# Minibinder variants against a Ligilactobacillus ADP ribosyltransferase domain

A phenylalanine sits on a loop beside a helix lined with leucine, valine and alanine. This greasy patch, with polar and charged residues around it, is the site on our target, an ADP ribosyltransferase domain-containing protein from Ligilactobacillus.

Target sequence: MLFSDFEEATVTLVTNLDNAIDKLPKYSSKSPLYRSYSNGLGFDSMKFVIDVGNKGGLSDSAFFSTSTDIYDPNDDLRVIILKSKSGAVLGKYDETEEKEVTFSKNTVFKVVKCYTERRENDKMVPIIEVTEVE

Starting minibinder, 68 residues: SLKERQYRIRLMRWSVKEAKQELKTGGSKEQFINVAKSTLTLIKLNIKAGSKEAKVIKRKLIKVLKAA

Here is the predicted structure of the unmutated complex.
Amino acid sequence: MLFSDFEEATVTLVTNLDNAIDKLPKYSSKSPLYRSYSNGLGFDSMKFVIDVGNKGGLSDSAFFSTSTDIYDPNDDLRVIILKSKSGAVLGKYDETEEKEVTFSKNTVFKVVKCYTERRENDKMVPIIEVTEVE
Amino acid sequence: SLKERQYRIRLMRWSVKEAKQELKTGGSKEQFINVAKSTLTLIKLNIKAGSKEAKVIKRKLIKVLKAA
Repeated sequence: MLFSDFEEATVTLVTNLDNAIDKLPKYSSKSPLYRSYSNGLGFDSMKFVIDVGNKGGLSDSAFFSTSTDIYDPNDDLRVIILKSKSGAVLGKYDETEEKEVTFSKNTVFKVVKCYTERRENDKMVPIIEVTEVE
Repeated sequence: SLKERQYRIRLMRWSVKEAKQELKTGGSKEQFINVAKSTLTLIKLNIKAGSKEAKVIKRKLIKVLKAA
């Protein structure tokens, strides 16, 4: 099994997913979308905030899933998408009742506001409000 | 690498979700076939490489294909 076989199969799948997601219904509601992160397993909220600040925005080389609901009230960082342009509605298509809106890889979000929110036990959690660019 | 393996697992999981979307919305048959075929190709490679996660994802994709 060649290393190039994995690369070829991955690129083909990503291309097909990009094409398919582009054709799905887009999220058009004025209500914001939410993405929660938890520290650990290769995620550091402090590093994330610094990286976002250095870039003036965020993008992901993987497909970026969000929700119409705040699904993790105990998260360590929350991204709020104030305006979605290209987010594709997946609805209730998986085995859960998640209200999922997915963005293609390399979708770019510009930071609008960054602040902290006080939670239970006086934990301060970064909140990053973004808007989709073009 | 472990990061590349984890990326491929996430990708295959998302592709099954997208295939369900195409089927449920009566979307493009071409897109459904393309996603399903490329997902199976990547699943097969990962199963040959010993991935237990890929075996689980295969079962989920088969459920989607049976519903088609």

The binder's first helix covers that phenylalanine, target F63, and reaches target L90, Y93 and E100. Its second helix follows the target from M1 to A20. Each mutant in this ranked series alters the binder and is compared with the baseline, the best design so far. All structures and binding outcomes are computational estimates, and none has been measured.

1. K48Y replaces a helix 2 lysine that rests against target M1. Set against the baseline, this mutant is a weaker predicted binder. The model cannot place it reliably, so its contacts offer no explanation. The starting design stays the baseline.

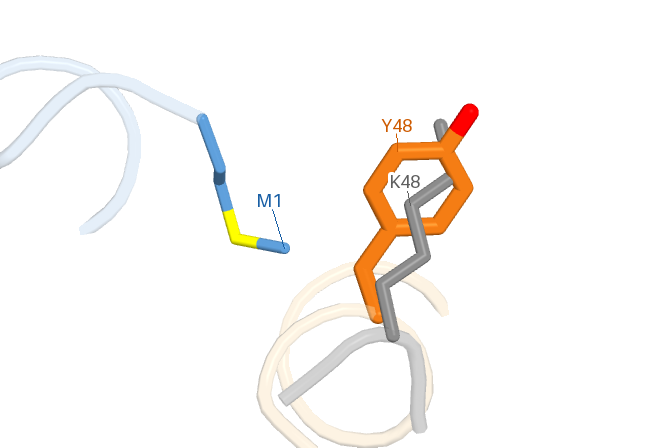
K48Y laid onto the earlier design's pose near target M1, with the old side chain gray, the new one orange and target residues blue. These views use one predicted model apiece and draw its polar contacts as dashes; only those that persist from model to model count as bonds in the text.

2. E18D+V35L shortens a helix 1 glutamate touching target L17 and A20, and enlarges a helix 2 valine touching target N16 and L17. The binder's predicted hold loosens. No dependable pose emerges, and either mutation could be responsible.

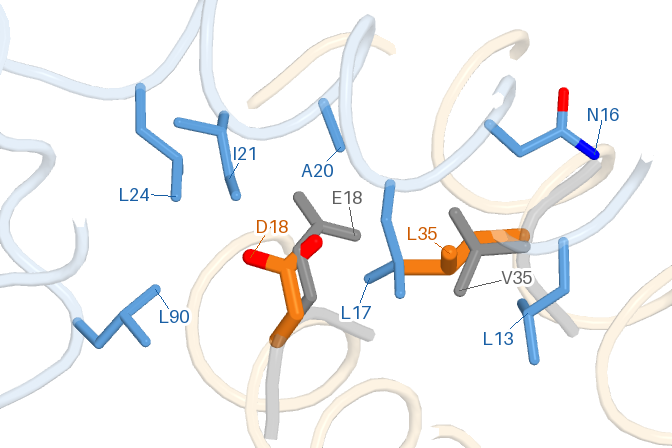
E18D+V35L with target L13, N16, L17, A20, I21, L24 and L90.

3. Y7N+K20H changes two helix 1 residues, which lie against target A62 and Y93 respectively. The pair brings a loss in computed affinity. Both contacts may be disturbed, but the binder's placement is too uncertain to tell.

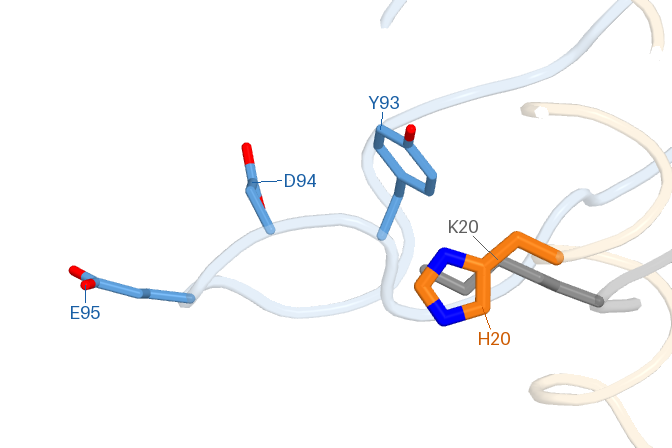
K20H with target Y93, D94 and E95.

4. K48F returns to the lysine beside target M1. The predicted outcome against the baseline is a loss, again without a trustworthy pose. Since tyrosine and phenylalanine both fare worse, the trouble probably lies in adding a ring or losing the flexible, charged lysine.

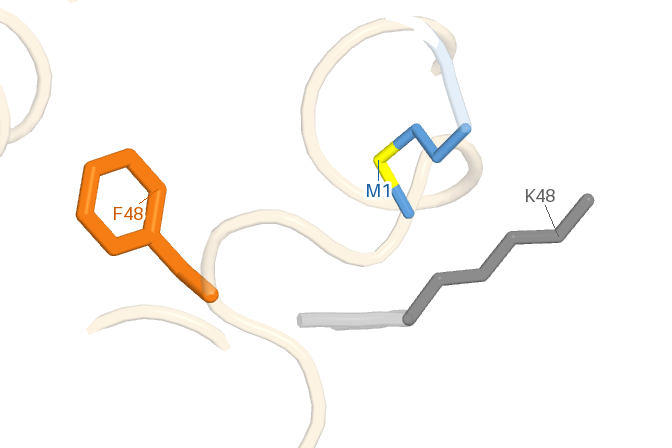
K48F laid onto the earlier design's pose near target M1.

5. Q31D puts an acid in place of a helix 2 glutamine that contacts target N19 and A20. Predicted affinity moves upward, and this mutant becomes the baseline. The aspartate sits against target A20 and K23 and forms a salt bridge with the lysine, a pairing that likely helps at this stage.

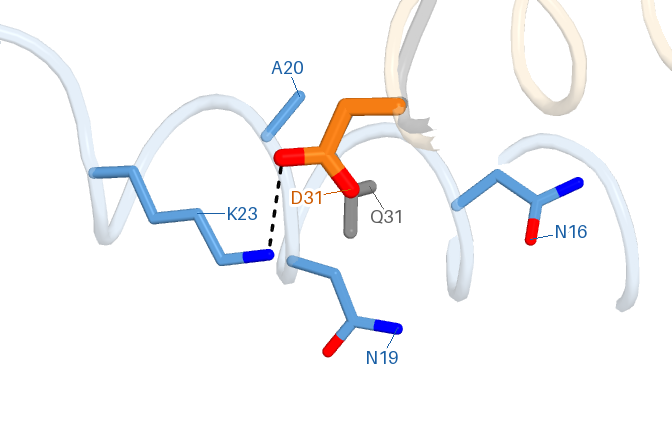
Q31D with target N16, N19, A20 and K23.

6. D31N swaps that aspartate, which touches target A20 and pairs with target K23, for its neutral counterpart. The prediction is an affinity loss, so binder D31 stays. No reliable pose is available, but asparagine is almost the same shape, which suggests that charge matters in this baseline.

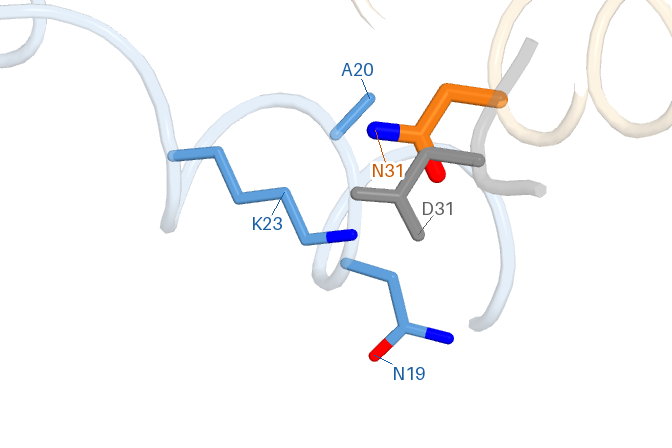
D31N with target N19, A20 and K23.

7. E18V+E22I replaces two helix 1 glutamates, the first lying on target L17 and the second grazing target A20 and L24. This mutant is a far stronger predicted binder than the baseline, and both mutations carry forward. The new side chains keep the same partners. Elsewhere, binder K17 meets target L90, binder T25 meets target P25, and binder Q21 hydrogen-bonds to the backbone of target V89, while binder W14 leaves target L90 and binder D31 leaves target A20. Burying acids against nonpolar surface is costly, so removing them plausibly lets the helix settle, though neither mutation can take sole credit.

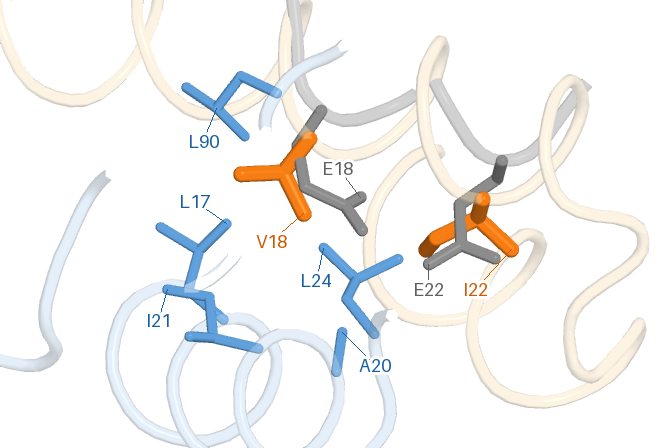
E18V+E22I with target L17, A20, I21, L24 and L90.

8. S28D adds an acid at a loop position with no consistent target contact. The modelled hold is essentially unchanged, and the baseline stands. The aspartate forms a salt bridge with target K23, binder W14 reaches target F64, and binder D31 regains target A20. Lost contacts with target N19, L90 and Y93 may offset these additions.

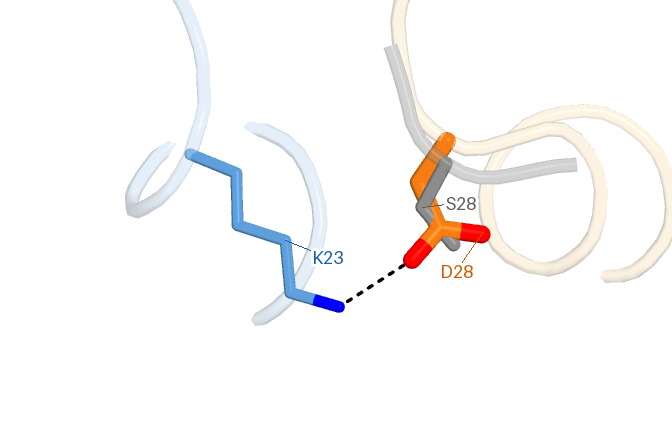
S28D with target K23.

9. L42F enlarges a helix 2 leucine that leans on target A9. Computed affinity shows no real change, so the leucine stays. The ring also reaches target T10 and L13, while helix 1 trades contacts around target L90 to Y93 and binder L11 slips off target L17. The bulk seems to rearrange the interface without improving it.

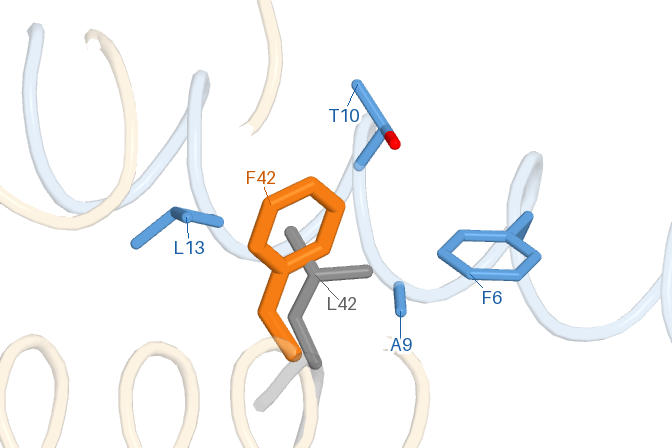
L42F with target F6, A9, T10 and L13.

10. W14L shrinks a helix 1 tryptophan that touches target L17, I21, F63 and T102 and hydrogen-bonds to that threonine. The predicted outcome is a large gain, making this the new baseline. Leucine keeps only the packing against target F63 and T102, and binder K17 loses target L90. These contacts do not explain the gain, though a smaller side chain may relieve crowding.

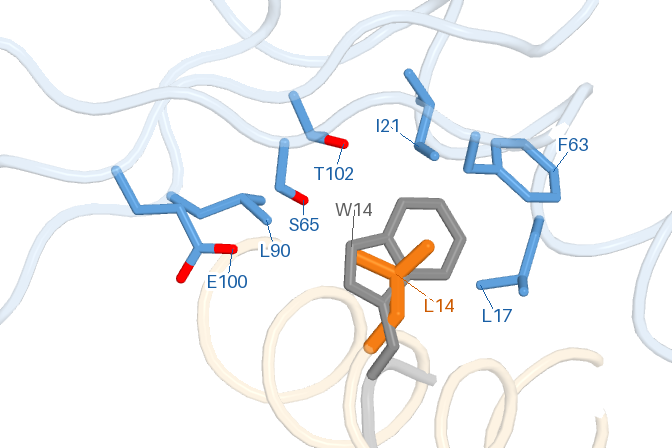
W14L with target L17, I21, F63, S65, L90, E100 and T102.

11. V18I+K24N alters a helix 1 valine, now nestled among target L17, I21 and L90, and a lysine on the same helix that forms a salt bridge with target E98. Predicted affinity hardly moves, and neither mutation is kept. Isoleucine has the valine's partners, asparagine makes no lasting contact, and binder V35 picks up target L17. Either both changes are tolerated or extra packing offsets the lost bridge.

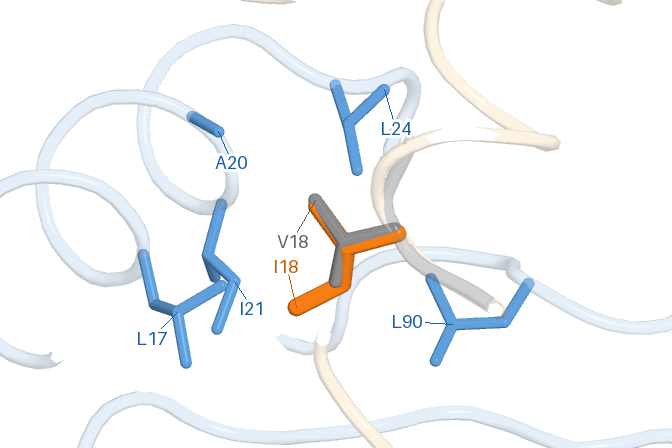
V18I with target L17, A20, I21, L24 and L90.

12. E4W+D31Y replaces a helix 1 glutamate that skims target F3, along with the aspartate that hydrogen-bonds to target N19 and pairs with target K23. Predicted affinity comes out about level, so the baseline stands. The tryptophan finds no steady partner, the new tyrosine lies against target K23, and binder Y7 settles on target A62. The salt bridge thus looks replaceable here, perhaps because packing compensates or the remodelled helix 1 makes it less important.

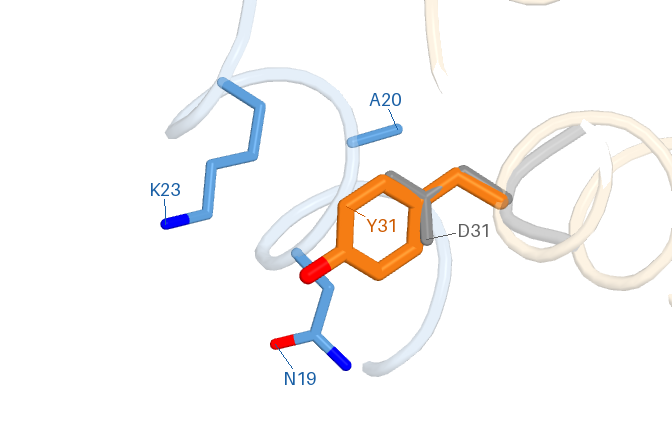
D31Y with target N19, A20 and K23.

13. Y7K+A67K changes a helix 1 tyrosine that only brushes target T10, V14 and A62, and a helix 3 alanine with no regular target contact. The mutant is predicted to be a roughly equivalent binder and is not kept. Neither lysine engages the target steadily, suggesting that both positions are peripheral in this baseline.

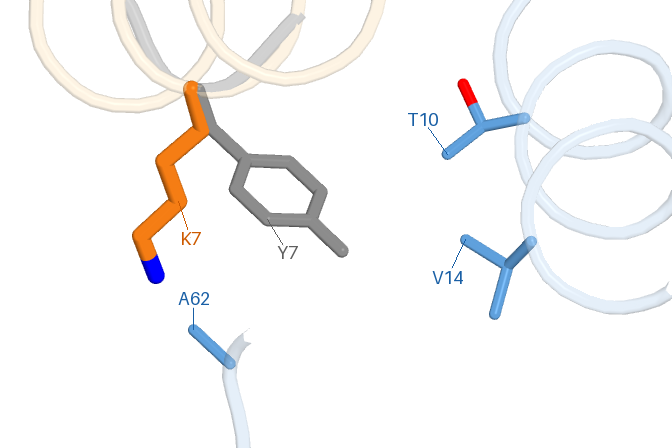
Y7K with target T10, V14 and A62.

14. R8Y+Q21F puts two rings on helix 1. The original arginine rests on target F6, while the glutamine touches target L24, V89 and L90 and hydrogen-bonds to that valine's backbone. The predicted hold loosens, and the pair is dropped. The tyrosine still meets target F6, and the phenylalanine contacts target L24, P25, L90 and Y93. Binder T25 shifts from target P25 to Y93, and binder Y7 gains target T10. Losing the backbone hydrogen bond is a plausible cost, but R8Y could also contribute.

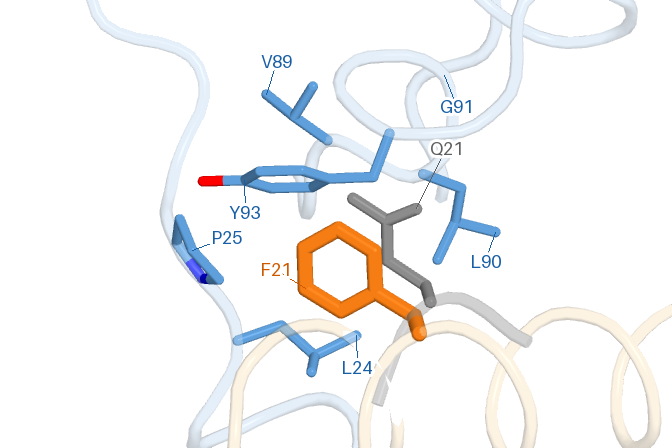
Q21F with target L24, P25, V89, L90, G91 and Y93.

15. A49V enlarges a helix 2 alanine just within reach of target F6. Computed affinity shows no clear change, and alanine stays. Valine does sit against the ring, but this contact at the edge of the site apparently adds little.

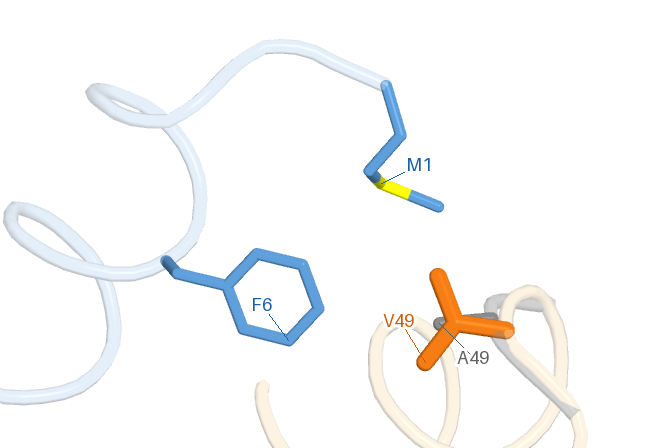
A49V with target M1 and F6.

16. L11I moves the branch point of a helix 1 side chain lying against target V14 and F63. The predicted outcome is a wash, so leucine remains. Isoleucine contacts target L13 instead, probably trading one nonpolar fit for a comparable one.

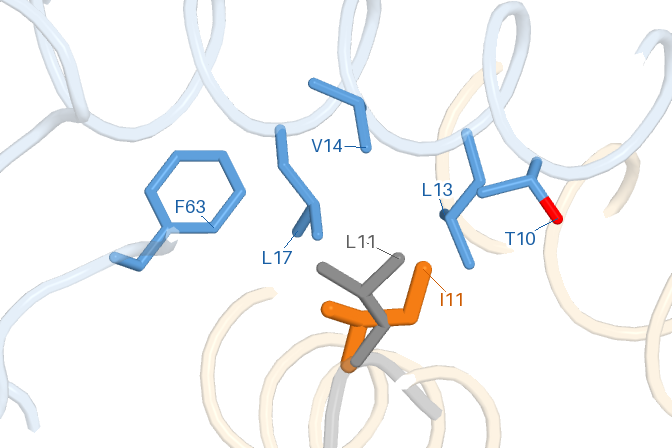
L11I with target T10, L13, V14, L17 and F63.

17. L42S puts a small polar residue in place of the leucine on target A9. Predicted affinity stays about where it is, as does the baseline. Serine only grazes target A9, T10 and L13, and binder S15 loses target L13. With phenylalanine and serine both tolerated, this position appears to contribute little.

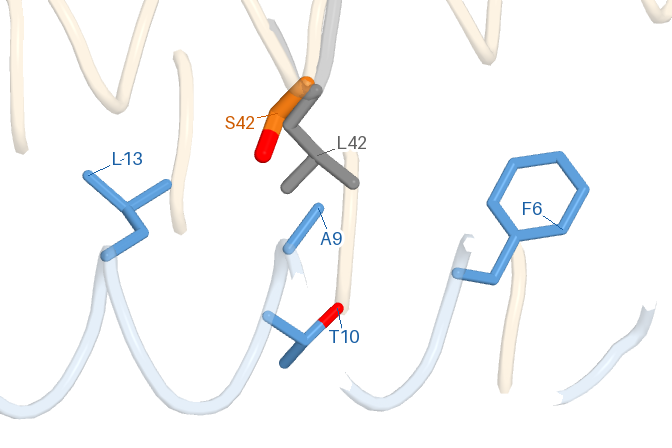
L42S with target F6, A9, T10 and L13.

The best design overall is mutant 10, which carries W14L+E18V+E22I+Q31D. It is predicted to bind far better than the start, and its interface is modelled with confidence.

Final sequence: SLKERQYRIRLMRLSVKVAKQILKTGGSKEDFINVAKSTLTLIKLNIKAGSKEAKVIKRKLIKVLKAA

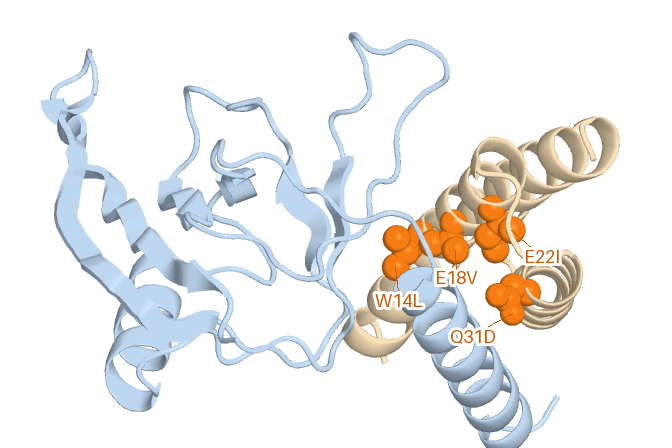
The whole final complex, with the target pale blue, the binder pale orange and the side chains that differ from the start as orange spheres.

The predictions favor modest aliphatic side chains along the middle of binder helix 1. That means leucine at 14 against target F63 and T102, leucine or isoleucine at 11, and valine or isoleucine at 18 against target L17, I21 and L90. Isoleucine at binder position 22 accompanies them, though its own contribution is untested.

Around that core, the favored design makes polar contacts. Binder Q21 bonds to the backbone of target V89, binder K17 pairs with target E100, and binder N34 and S38 bond to target N16, although binder positions 17, 34 and 38 are never varied. At binder position 31, facing target K23, aspartate beats glutamine and asparagine, while tyrosine is tolerated in a later double mutant.

The predictions argue against keeping both glutamates at binder positions 18 and 22, tryptophan at 14, or tyrosine or phenylalanine at 48, and against the pairs E18D+V35L, Y7N+K20H and R8Y+Q21F. Extra contacts from binder positions 28, 42 and 49 bring no expected benefit, so a well-fitted nonpolar core seems to matter more to this target than a wider footprint.